# Substitutions in an antibody Fv directed at a YbhB/YbcL family protein

The target was the YbhB/YbcL family Raf kinase inhibitor-like protein from the Parcubacteria group.

Target sequence: MPSQYTCDGENISPPLEISGAPEETESFALIVDDPDAPGGVWDHWLAWNIPEDTAVIEEGVAPPGKAGTNSFGKTSYGGPCPPSGTHRYFFKLYALDSKLDIHSESPKNVLEGAMKGHILEQAKLVGLYRRSN

Starting Fv, numbered sequentially along each chain: VH: DVQLQESGPSLVKPSQTLSLTCSVTGDSITDKQYSWIRKFPGNRLEYMGYVIVDDYTYYNPSLKSRISITRDTSKNQYYLDLNSVTTEDTATYYCANMQRGYWGQGTLVTVSA VL: DIVLTQSPATLSVTPGNSVSLSCRASQSISDDLHWYQQKSHESPRLLIKYASKRVSGIPSRFRGRGRGTRFRLSINSVETEDFGMYFCQQSDDPPLTFGGGTKLEIK

Co-folded model of the target and the binder:
């Protein structure tokens, strides 16, 4: 991943393009997490109720819809900042057959629970990042 | 299919705790969002709160100091406790999975001295 | 809290005629508005999600429309089983809130 999307740069969200969603899609959800963190999975970015007609989420711009509380305690994107080694950062996008009625700022486990039974398709991108120091 | 059934006392005295059980059949509550809603005399509906995965809860701020929603996944049941009730808490109480449109039949609870 | 105002409070109709029920929100709620039917001694029945999406098994004579602050539920060719209470409910901003209801009764 370019450093501008990490704690070693501007720490802004990367751009995302959305295509190929099933016709019955009513919303999207986005989960960005790091399974390689020392204390377990670290959540970087959580969003849901992203409109079904969304084609692009611009660089540094919050997705339309609702935002969840990540492991930094924030609702905004938190970029890679691995304490050591190269970590994998999973950008997981879900096409859902409904919107979700959970409150804003909900954590990942609540989002994942609410999505069960509503996932039409899932896509995943993996970014790698290591700090130079 | 999925069925929800409220149970508990129909009469509660002021200042006591109103306690209700929702029994769910045909679906597991473990990862699902289950809510309590009440309907006052005069047809006003009030959303009370929900419980979901890992016993995470949300409560209507108007009830926050008095409400508790808990569950027992081994019995597939979830519960409402409403503390320090007054006659203004007289209502028909419903359990529901609102996202899927599943509601119980409702149980009338009267708060009276 | 978001206030939902339903009108009319009561609507009398002869079976076979069409009706329209109104729900107005105190602020924009995009399409996060849902419609319920409740008959006497029954639980609420979800009809429409997200302003216009009929729930599976709901007859096509029920149609929802609207966005922002103004929403309508239309029932074409009302049938005798359609009489009862109708509520709107918003899910845009917590706490979830309901309208005061419209009673649909036989004329």
């Amino acid at each position: 991943m370019p450093s501008q999307y990490t704690c070693d740069g501007e720490n802004i969200s990367p751009p995302l393009e959305i295509s190929g969603a099933p016709e019955e899609t009513e919303s999207f959800a986005l989960i960005v997490d790091d399974p390689d963190a020392p204390g377990g999975v670290w959540d970087h970015w959580l969003a849901w109720n992203i409109p079904e007609d969304t084609a692009v989420i611009e660089e540094g711009v919050a997705p339309p819809g609702k935002a969840g509380t990540n492991s930094f305690g924030k609702t905004s994107y938190g970029g890679p900042c691995p304490p050591s080694g190269t970590h994998r950062y999973f950008f997981k996008l879900y096409a859902l057959d409904s919107k979700l009625d959970i409150h804003s700022e909900s954590p990942k486990n609540v989002l994942e629970g609410a999505m069960k039974g509503h996932i039409l398709e899932q896509a995943k991108l993996v970014g790698l990042y290591r700090r130079s120091n | 299919d999925v069925q929800l059934q409220e149970s508990g006392p129909s009469l509660v005295k002021p200042s006591q705790t109103l306690s209700l059980t929702c029994s769910v059949t045909g679906d597991s509550i473990t990862d699902k969002q289950y809510s309590w809603i009440r309907k006052f005399p005069g047809n006003r509906l009030e959303y009370m709160g929900y419980v979901i995965v890992d016993d995470y809860t949300y409560y209507n701020p108007s009830l926050k100091s008095r409400i508790s929603i808990t569950r027992d996944t081994s019995k597939n049941q979830y519960y409402l406790d409403l503390n320090s009730v007054t006659t203004e808490d007289t209502a028909t109480y419903y359990c529901a999975n609102m996202q899927r449109g599943y509601w119980g039949q409702g149980t009338l609870v009267t708060v009276s001295a | 809290d978001i206030v939902l105002t339903q009108s009319p409070a009561t609507l009398s109709v002869t079976p076979g005629n069409s009706v329209s029920l109104s729900c107005r929100a105190s602020q924009s709620i995009s399409d996060d508005l849902h419609w319920y039917q409740q008959k006497s001694h029954e639980s609420p029945r979800l009809l429409i999600k997200y302003a216009s999406k009929r729930v599976s098994g709901i007859p096509s004579r029920f149609r929802g429309r609207g966005r922002g602050t103004r929403f309508r539920l239309s029932i074409n060719s009302v049938e005798t089983e359609d009489f009862g209470m109708y509520f709107c409910q918003q899910s845009d901003d917590p706490p979830l809130t309901f309208g005061g209801g419209t009673k649909l009764e036989i004329k």

All structures and changes in binding described here were predicted by computation, not measured.

## CDR-H1 and CDR-L3

The first mutant carried heavy-chain Asp31→Asn in CDR-H1, where the aspartate lay against target Lys116 and formed a salt bridge with it. Its predicted binding was about the same as that of the starting design, which was retained. The asparagine could not be placed reliably, so the structure offered no explanation for why losing the charge was tolerated.

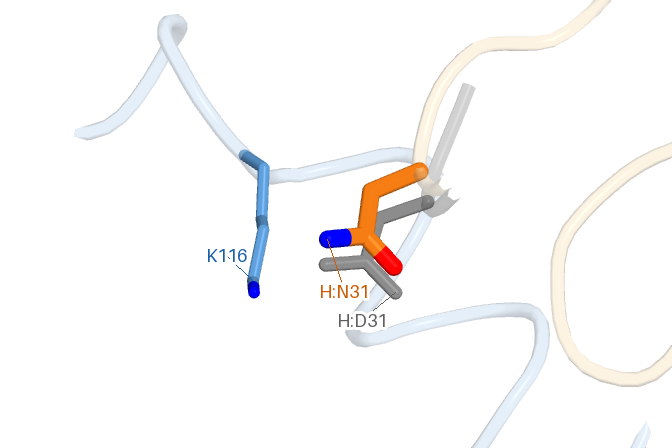
Heavy-chain Asp31→Asn is shown beside target Lys116, with the old side chain in gray, the new one in orange and the target in blue. In every panel, a dashed line is a polar contact in that particular model; the description keeps to bonds found in a majority of the models.

Light-chain Pro94→Phe replaced a CDR-L3 proline that rested on target His103. In the model, it made the Fv bind far more tightly, and this mutant became the best design so far. The phenylalanine spanned target loop residues Asp101, Ile102 and His103, while heavy-chain Tyr50 reached target Ile102 and heavy-chain Gln33 gained a hydrogen bond to the backbone of target Asp101. The larger nonpolar side chain probably filled space that proline had left open.

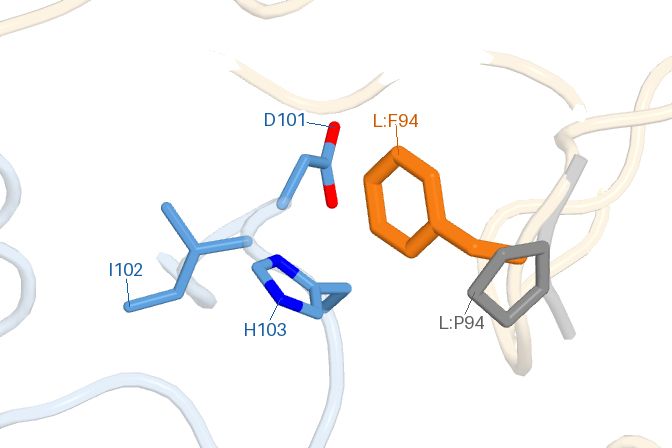
Light-chain Pro94→Phe is shown with target Asp101, Ile102 and His103.

Heavy-chain Thr30→Ser + Gln33→Pro altered CDR-H1, where the threonine had no lasting target contact and the glutamine bonded to the backbone of target Asp101. Predicted affinity was higher, and both substitutions were carried forward. Ser30 likewise made no stable contact, and Pro33 only grazed target Asp101 and Ile102. Among other shifts, heavy-chain Lys32 gained a hydrogen bond to the backbone of target Lys116, and heavy-chain Asp31 met target Gly113. The loop may have settled more favorably, although neither substitution could be credited alone.

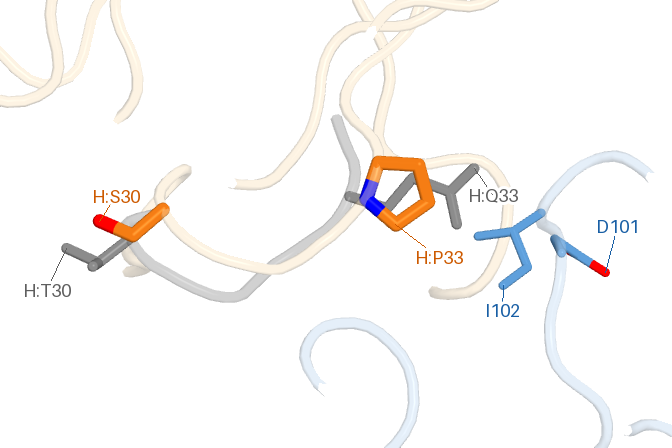
Heavy-chain Thr30→Ser + Gln33→Pro is shown with target Asp101 and Ile102.

Heavy-chain Pro33→Arg put a long, charged side chain where proline had skimmed target Asp101 and Ile102. Compared with the best design so far, it was predicted to reduce affinity sharply. The arginine lay against target Asp101 and hydrogen-bonded to its backbone, but heavy-chain Lys32 lost its bond to target Lys116 and heavy-chain Tyr50 left target Ile102. Accommodating the arginine apparently cost more than its own contacts returned.

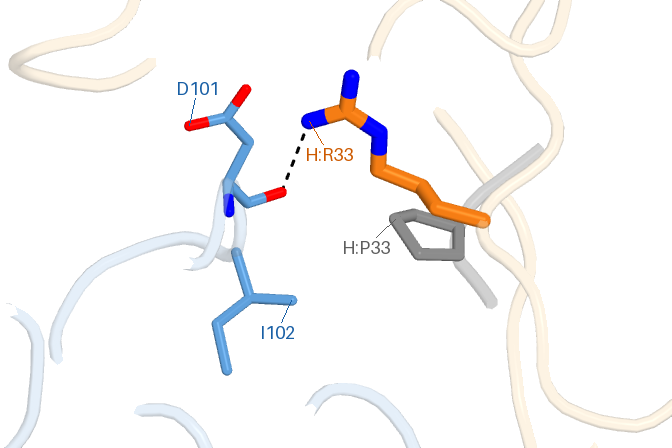
Heavy-chain Pro33→Arg is shown with target Asp101 and Ile102.

Light-chain Phe94→Pro removed the ring that covered target Asp101, Ile102 and His103, restoring the original residue. Carrying it, the Fv was expected to bind far worse than the best design so far, and phenylalanine stayed. The proline's position was uncertain, but the result agreed with the earlier comparison of these residues, now with a different CDR-H1.

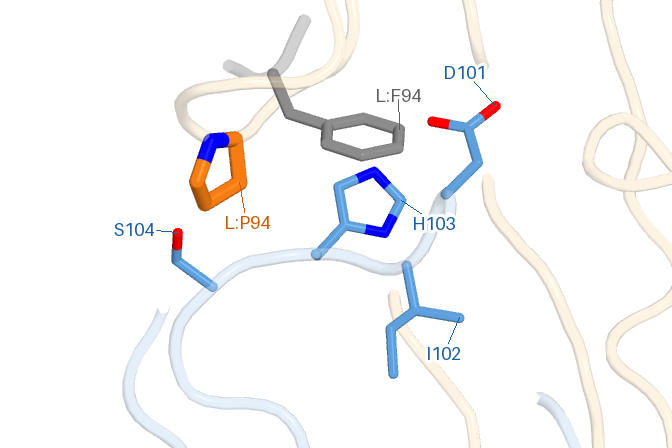
Light-chain Phe94→Pro is shown with target Asp101, Ile102, His103 and Ser104.

## The aspartates of CDR-L1 and CDR-H1

Light-chain Asp32→Gln neutralized a CDR-L1 residue that formed a salt bridge with target Lys99. Computationally, the mutant bound less favorably than the best design so far and was set aside. The glutamine still touched the lysine but offered no opposing charge, which suggested that the ion pair mattered on this loop. Hydrogen bonds also shifted elsewhere and may have contributed.

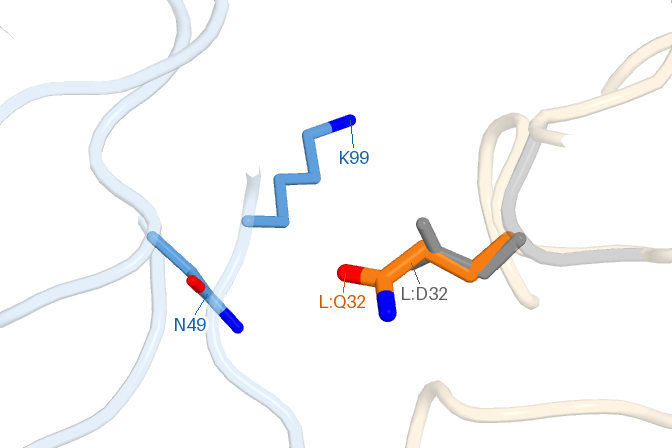
Light-chain Asp32→Gln is shown with target Asn49 and Lys99.

Heavy-chain Asp31→Phe exchanged an aspartate that touched target Gly113 and paired with target Lys116 for an aromatic residue. Set against the best design so far, the mutant showed similar predicted binding and was not adopted. The ring kept contact with both target residues without the salt bridge. Nonpolar contact along the lysine's aliphatic stem may have offset the missing charge.

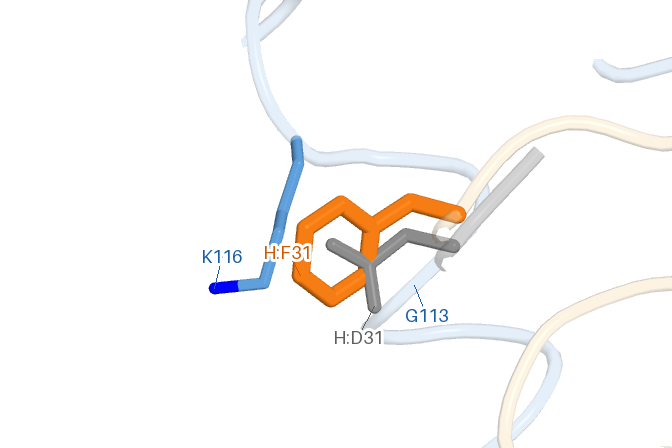
Heavy-chain Asp31→Phe is shown with target Gly113 and Lys116.

## CDR-H2 and the target helix

Heavy-chain Val53→Ile + Asp54→Glu lengthened neighboring CDR-H2 side chains that faced a helix, the valine touching target Val110 and the aspartate hydrogen-bonding to target Asn109. The pair made modelled binding far weaker and was discarded. The isoleucine touched target Asn109 instead, and the glutamate found no stable partner. Although chemically conservative, the extra length probably disturbed a close fit, and the share due to each substitution remained unknown.

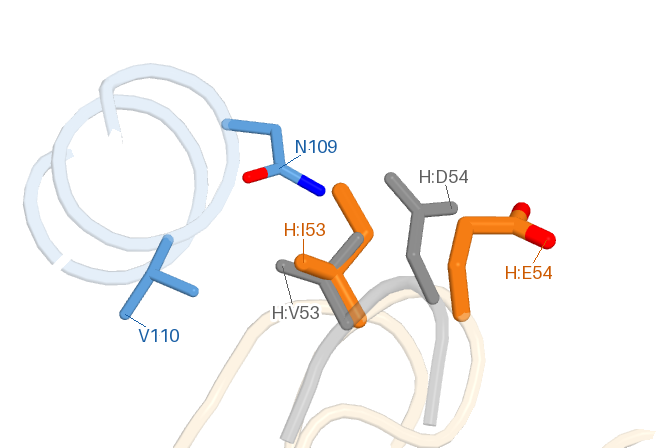
Heavy-chain Val53→Ile + Asp54→Glu is shown with target Asn109 and Val110.

Heavy-chain Tyr56→Asp replaced a CDR-H2 tyrosine that lay across target His103, Pro107 and Val110 and hydrogen-bonded to the histidine. After the substitution, computed affinity was much lower, so tyrosine was kept. The aspartate bonded to target Asn109 and still touched target Val110, but no longer reached the histidine or proline. A small, charged group was presumably a poor replacement for a broad ring on this largely nonpolar surface.

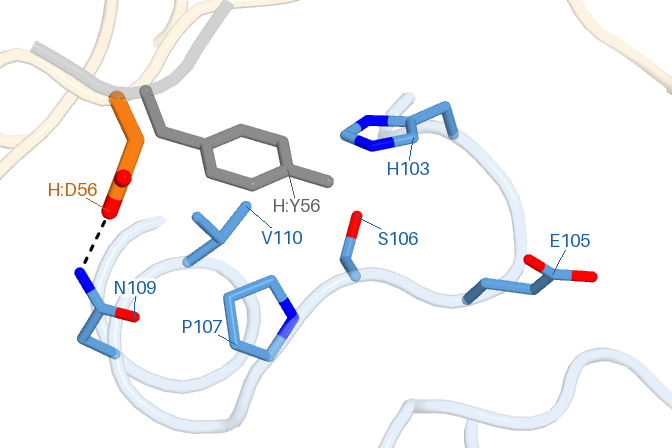
Heavy-chain Tyr56→Asp is shown with target residues including His103, Pro107, Asn109 and Val110.

## CDR-L3, CDR-H1 and CDR-H3

Light-chain Phe94→Leu placed a smaller, branched side chain where the ring had met target Asp101, Ile102 and His103. It was predicted to enhance affinity and became part of the best design so far. Leucine kept the contacts with target Ile102 and His103. Elsewhere, heavy-chain Ile52 reached target Ala114 and heavy-chain Gln99 reached target Leu100, although some hydrogen bonds were lost. Leucine may have supplied enough nonpolar surface while letting neighboring loops sit more comfortably.

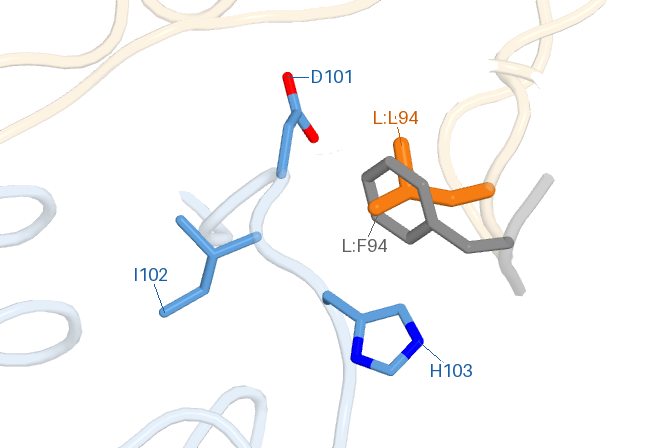
Light-chain Phe94→Leu is shown with target Asp101, Ile102 and His103.

Heavy-chain Asp31→Asn + light-chain Leu96→Lys changed the aspartate paired with target Lys116 and a CDR-L3 leucine that rested against target Asp101. With both substitutions, the Fv was predicted to bind far worse than the best design so far, and neither was kept. No dependable geometry emerged for either new residue. A lysine near target Asp101 might have seemed complementary, but this mutant could not reveal its separate effect.

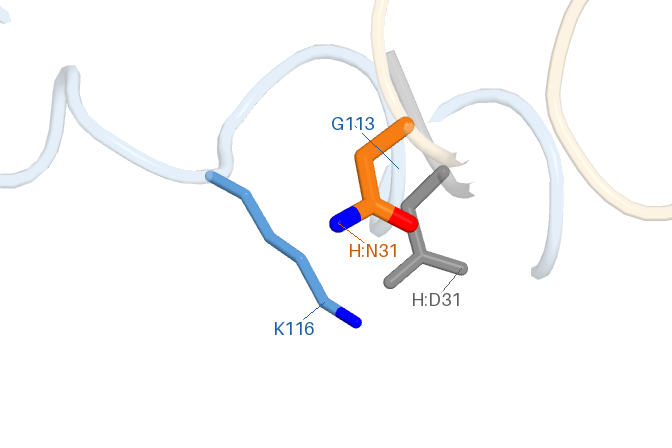
Heavy-chain Asp31→Asn is shown with target Gly113 and Lys116.

Heavy-chain Pro33→Asn + Arg100→Tyr replaced a proline that now brushed target Ala114 and a CDR-H3 arginine that touched target His118 and hydrogen-bonded to the backbone of target Gly117. In the computation, this mutant bound much less favorably than the best design so far and was dropped. The asparagine bonded to the backbone of target Asp101, and the tyrosine to target His118. However, the bond to target Gly117 disappeared, as did those from heavy-chain Gln99 to target Ala114 and His118. The new bonds may have displaced a better network, with either substitution possibly responsible.

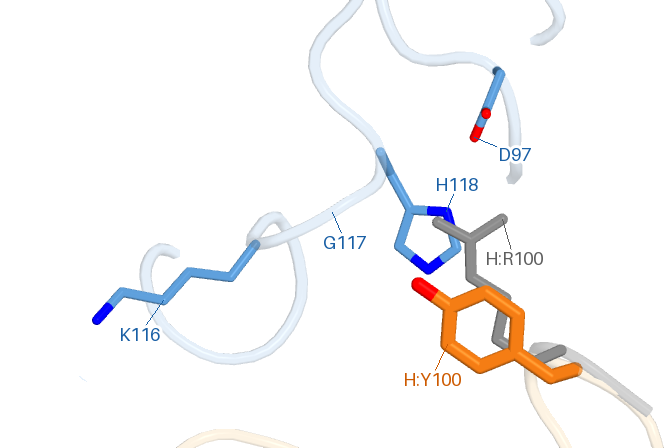
Heavy-chain Arg100→Tyr is shown with target Asp97, Lys116, Gly117 and His118.

Light-chain Asp93→Trp altered a CDR-L3 aspartate that formed a salt bridge with target Lys66. The mutant's predicted binding was inferior to that of the best design so far, and the aspartate remained. Tryptophan lay against the lysine, but its large surface apparently did not make up for the lost charge pairing.

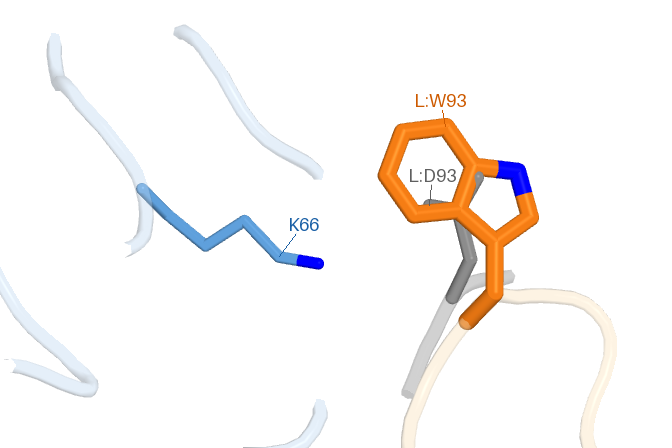
Light-chain Asp93→Trp is shown with target Lys66.

Light-chain Leu94→Arg introduced a positive charge where leucine contacted target Ile102 and His103. It made the modelled Fv bind far less tightly and was not retained. The arginine's placement was unresolved, so no particular contact explained the loss. Burying a charge against the target isoleucine would plausibly have been costly, consistent with the preference for leucine and phenylalanine here.

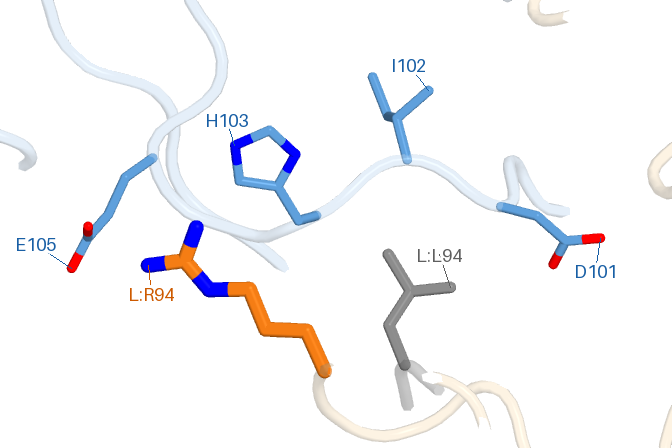
Light-chain Leu94→Arg is shown with target Asp101, Ile102, His103 and Glu105.

Heavy-chain Asp31→Asn was then made alone in the best design so far, where the aspartate still touched target Lys116 and formed a salt bridge with it. Predicted affinity was much lower, and the substitution was rejected. Asparagine kept the contact but lost the ion pair, and this substitution could have sufficed to explain the result with light-chain Leu96→Lys. Because asparagine and phenylalanine had been tolerated in earlier designs, the charge may have grown more important as the interface shifted, although the contacts did not show why.

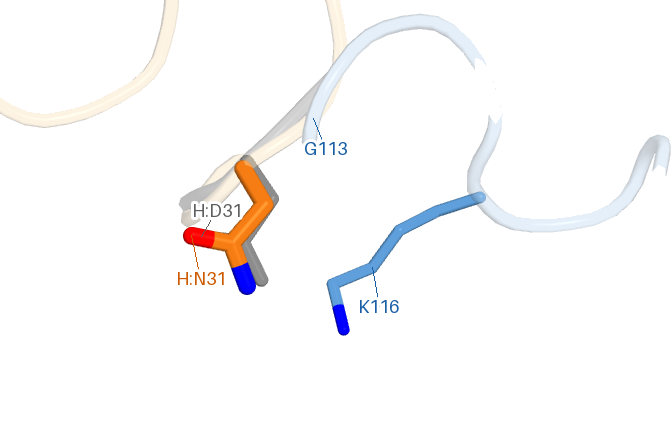
Heavy-chain Asp31→Asn is shown with target Gly113 and Lys116.

## CDR-H2 and CDR-L3 around target Ile102

Heavy-chain Ile52→Met replaced a CDR-H2 isoleucine seated against target helix residues Val110 and Ala114. It was predicted to leave affinity roughly unchanged, so the best design so far kept isoleucine. Methionine held those contacts and extended to target Ile102 and Gly113, while light-chain Leu96 parted from target Asp101. That loss, or the cost of ordering a more flexible side chain, may have cancelled the benefit of the wider reach.

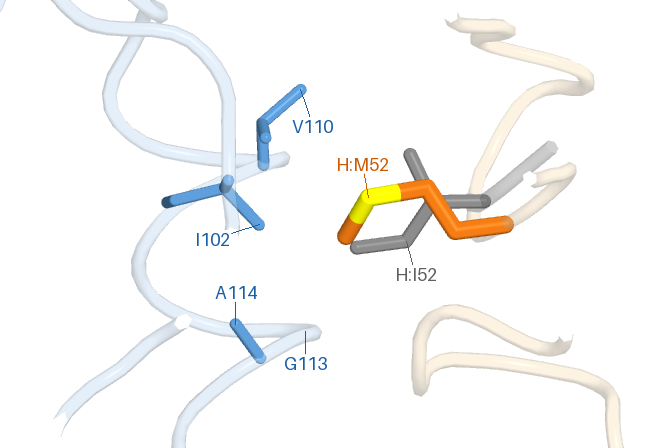
Heavy-chain Ile52→Met is shown with target Ile102, Val110, Gly113 and Ala114.

Heavy-chain Tyr50→Phe + light-chain Leu94→Val trimmed residues that converged on one loop. The CDR-H2 tyrosine touched target Ile102 and hydrogen-bonded to the backbone of target His103, and the leucine contacted both. Carrying the pair, the Fv was expected to bind far worse than the best design so far, which stayed unchanged. Neither new side chain could be located with confidence. Loss of the hydroxyl and the shorter reach of valine were both plausible causes, but they were not tested separately.

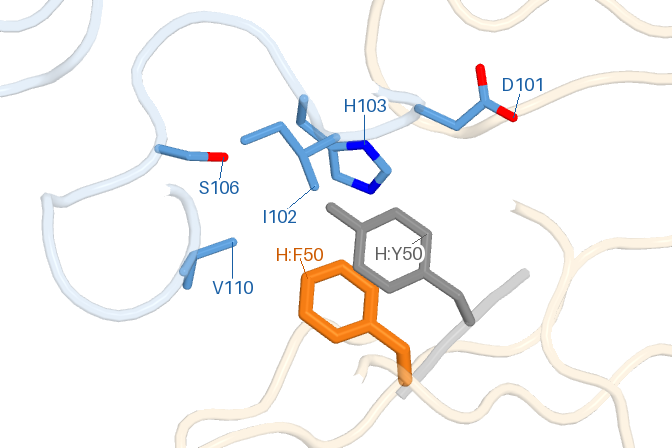
Heavy-chain Tyr50→Phe is shown with target Asp101, Ile102, His103, Ser106 and Val110.

## The interface as a whole

The best design overall carried heavy-chain Thr30→Ser + Gln33→Pro + light-chain Pro94→Leu. It was predicted to bind far better than the starting Fv, and its interface was modelled with confidence.

Final sequence: VH: DVQLQESGPSLVKPSQTLSLTCSVTGDSISDKPYSWIRKFPGNRLEYMGYVIVDDYTYYNPSLKSRISITRDTSKNQYYLDLNSVTTEDTATYYCANMQRGYWGQGTLVTVSA VL: DIVLTQSPATLSVTPGNSVSLSCRASQSISDDLHWYQQKSHESPRLLIKYASKRVSGIPSRFRGRGRGTRFRLSINSVETEDFGMYFCQQSDDLPLTFGGGTKLEIK

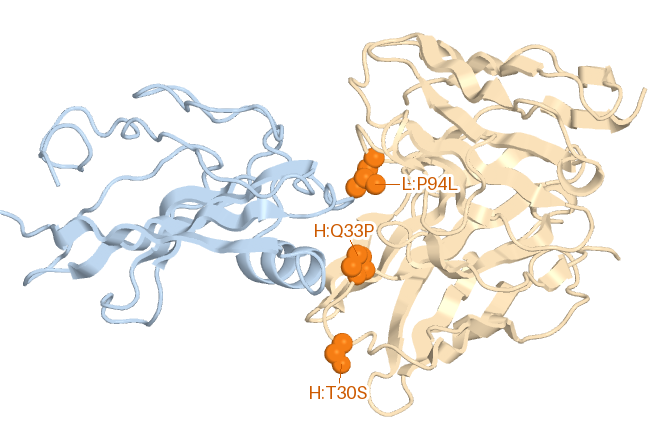
The final complex is shown with the target in pale blue, the binder in pale orange and the side chains that differ from the start as orange spheres.

The predictions favored nonpolar coverage of target Ile102 and His103 and the nearby helix. Light-chain position 94 gave the clearest evidence: leucine was preferred to phenylalanine, while proline and arginine fared poorly. On the heavy chain, they favored the tyrosine ring over aspartate at position 56 and accepted isoleucine or methionine at position 52. Heavy-chain Tyr50, Val53, Asp54 and Arg100 also appeared worth keeping, although each was changed only in a double mutant.

Around this core, the predictions favored acidic residues opposite the target's lysines, with light-chain Asp32 facing target Lys99, light-chain Asp93 facing target Lys66 and heavy-chain Asp31 facing target Lys116. The last pairing appeared important only in the final design, so tolerance seen in one background was an unreliable guide to another.

The changes to avoid were neutralizing those aspartates, lengthening heavy-chain positions 53 and 54 together, and replacing compact heavy-chain Pro33 with arginine. Several mutants gained hydrogen bonds yet lost predicted affinity, so the models appeared to favor side chains that fitted their own site while preserving the fit of their neighbors.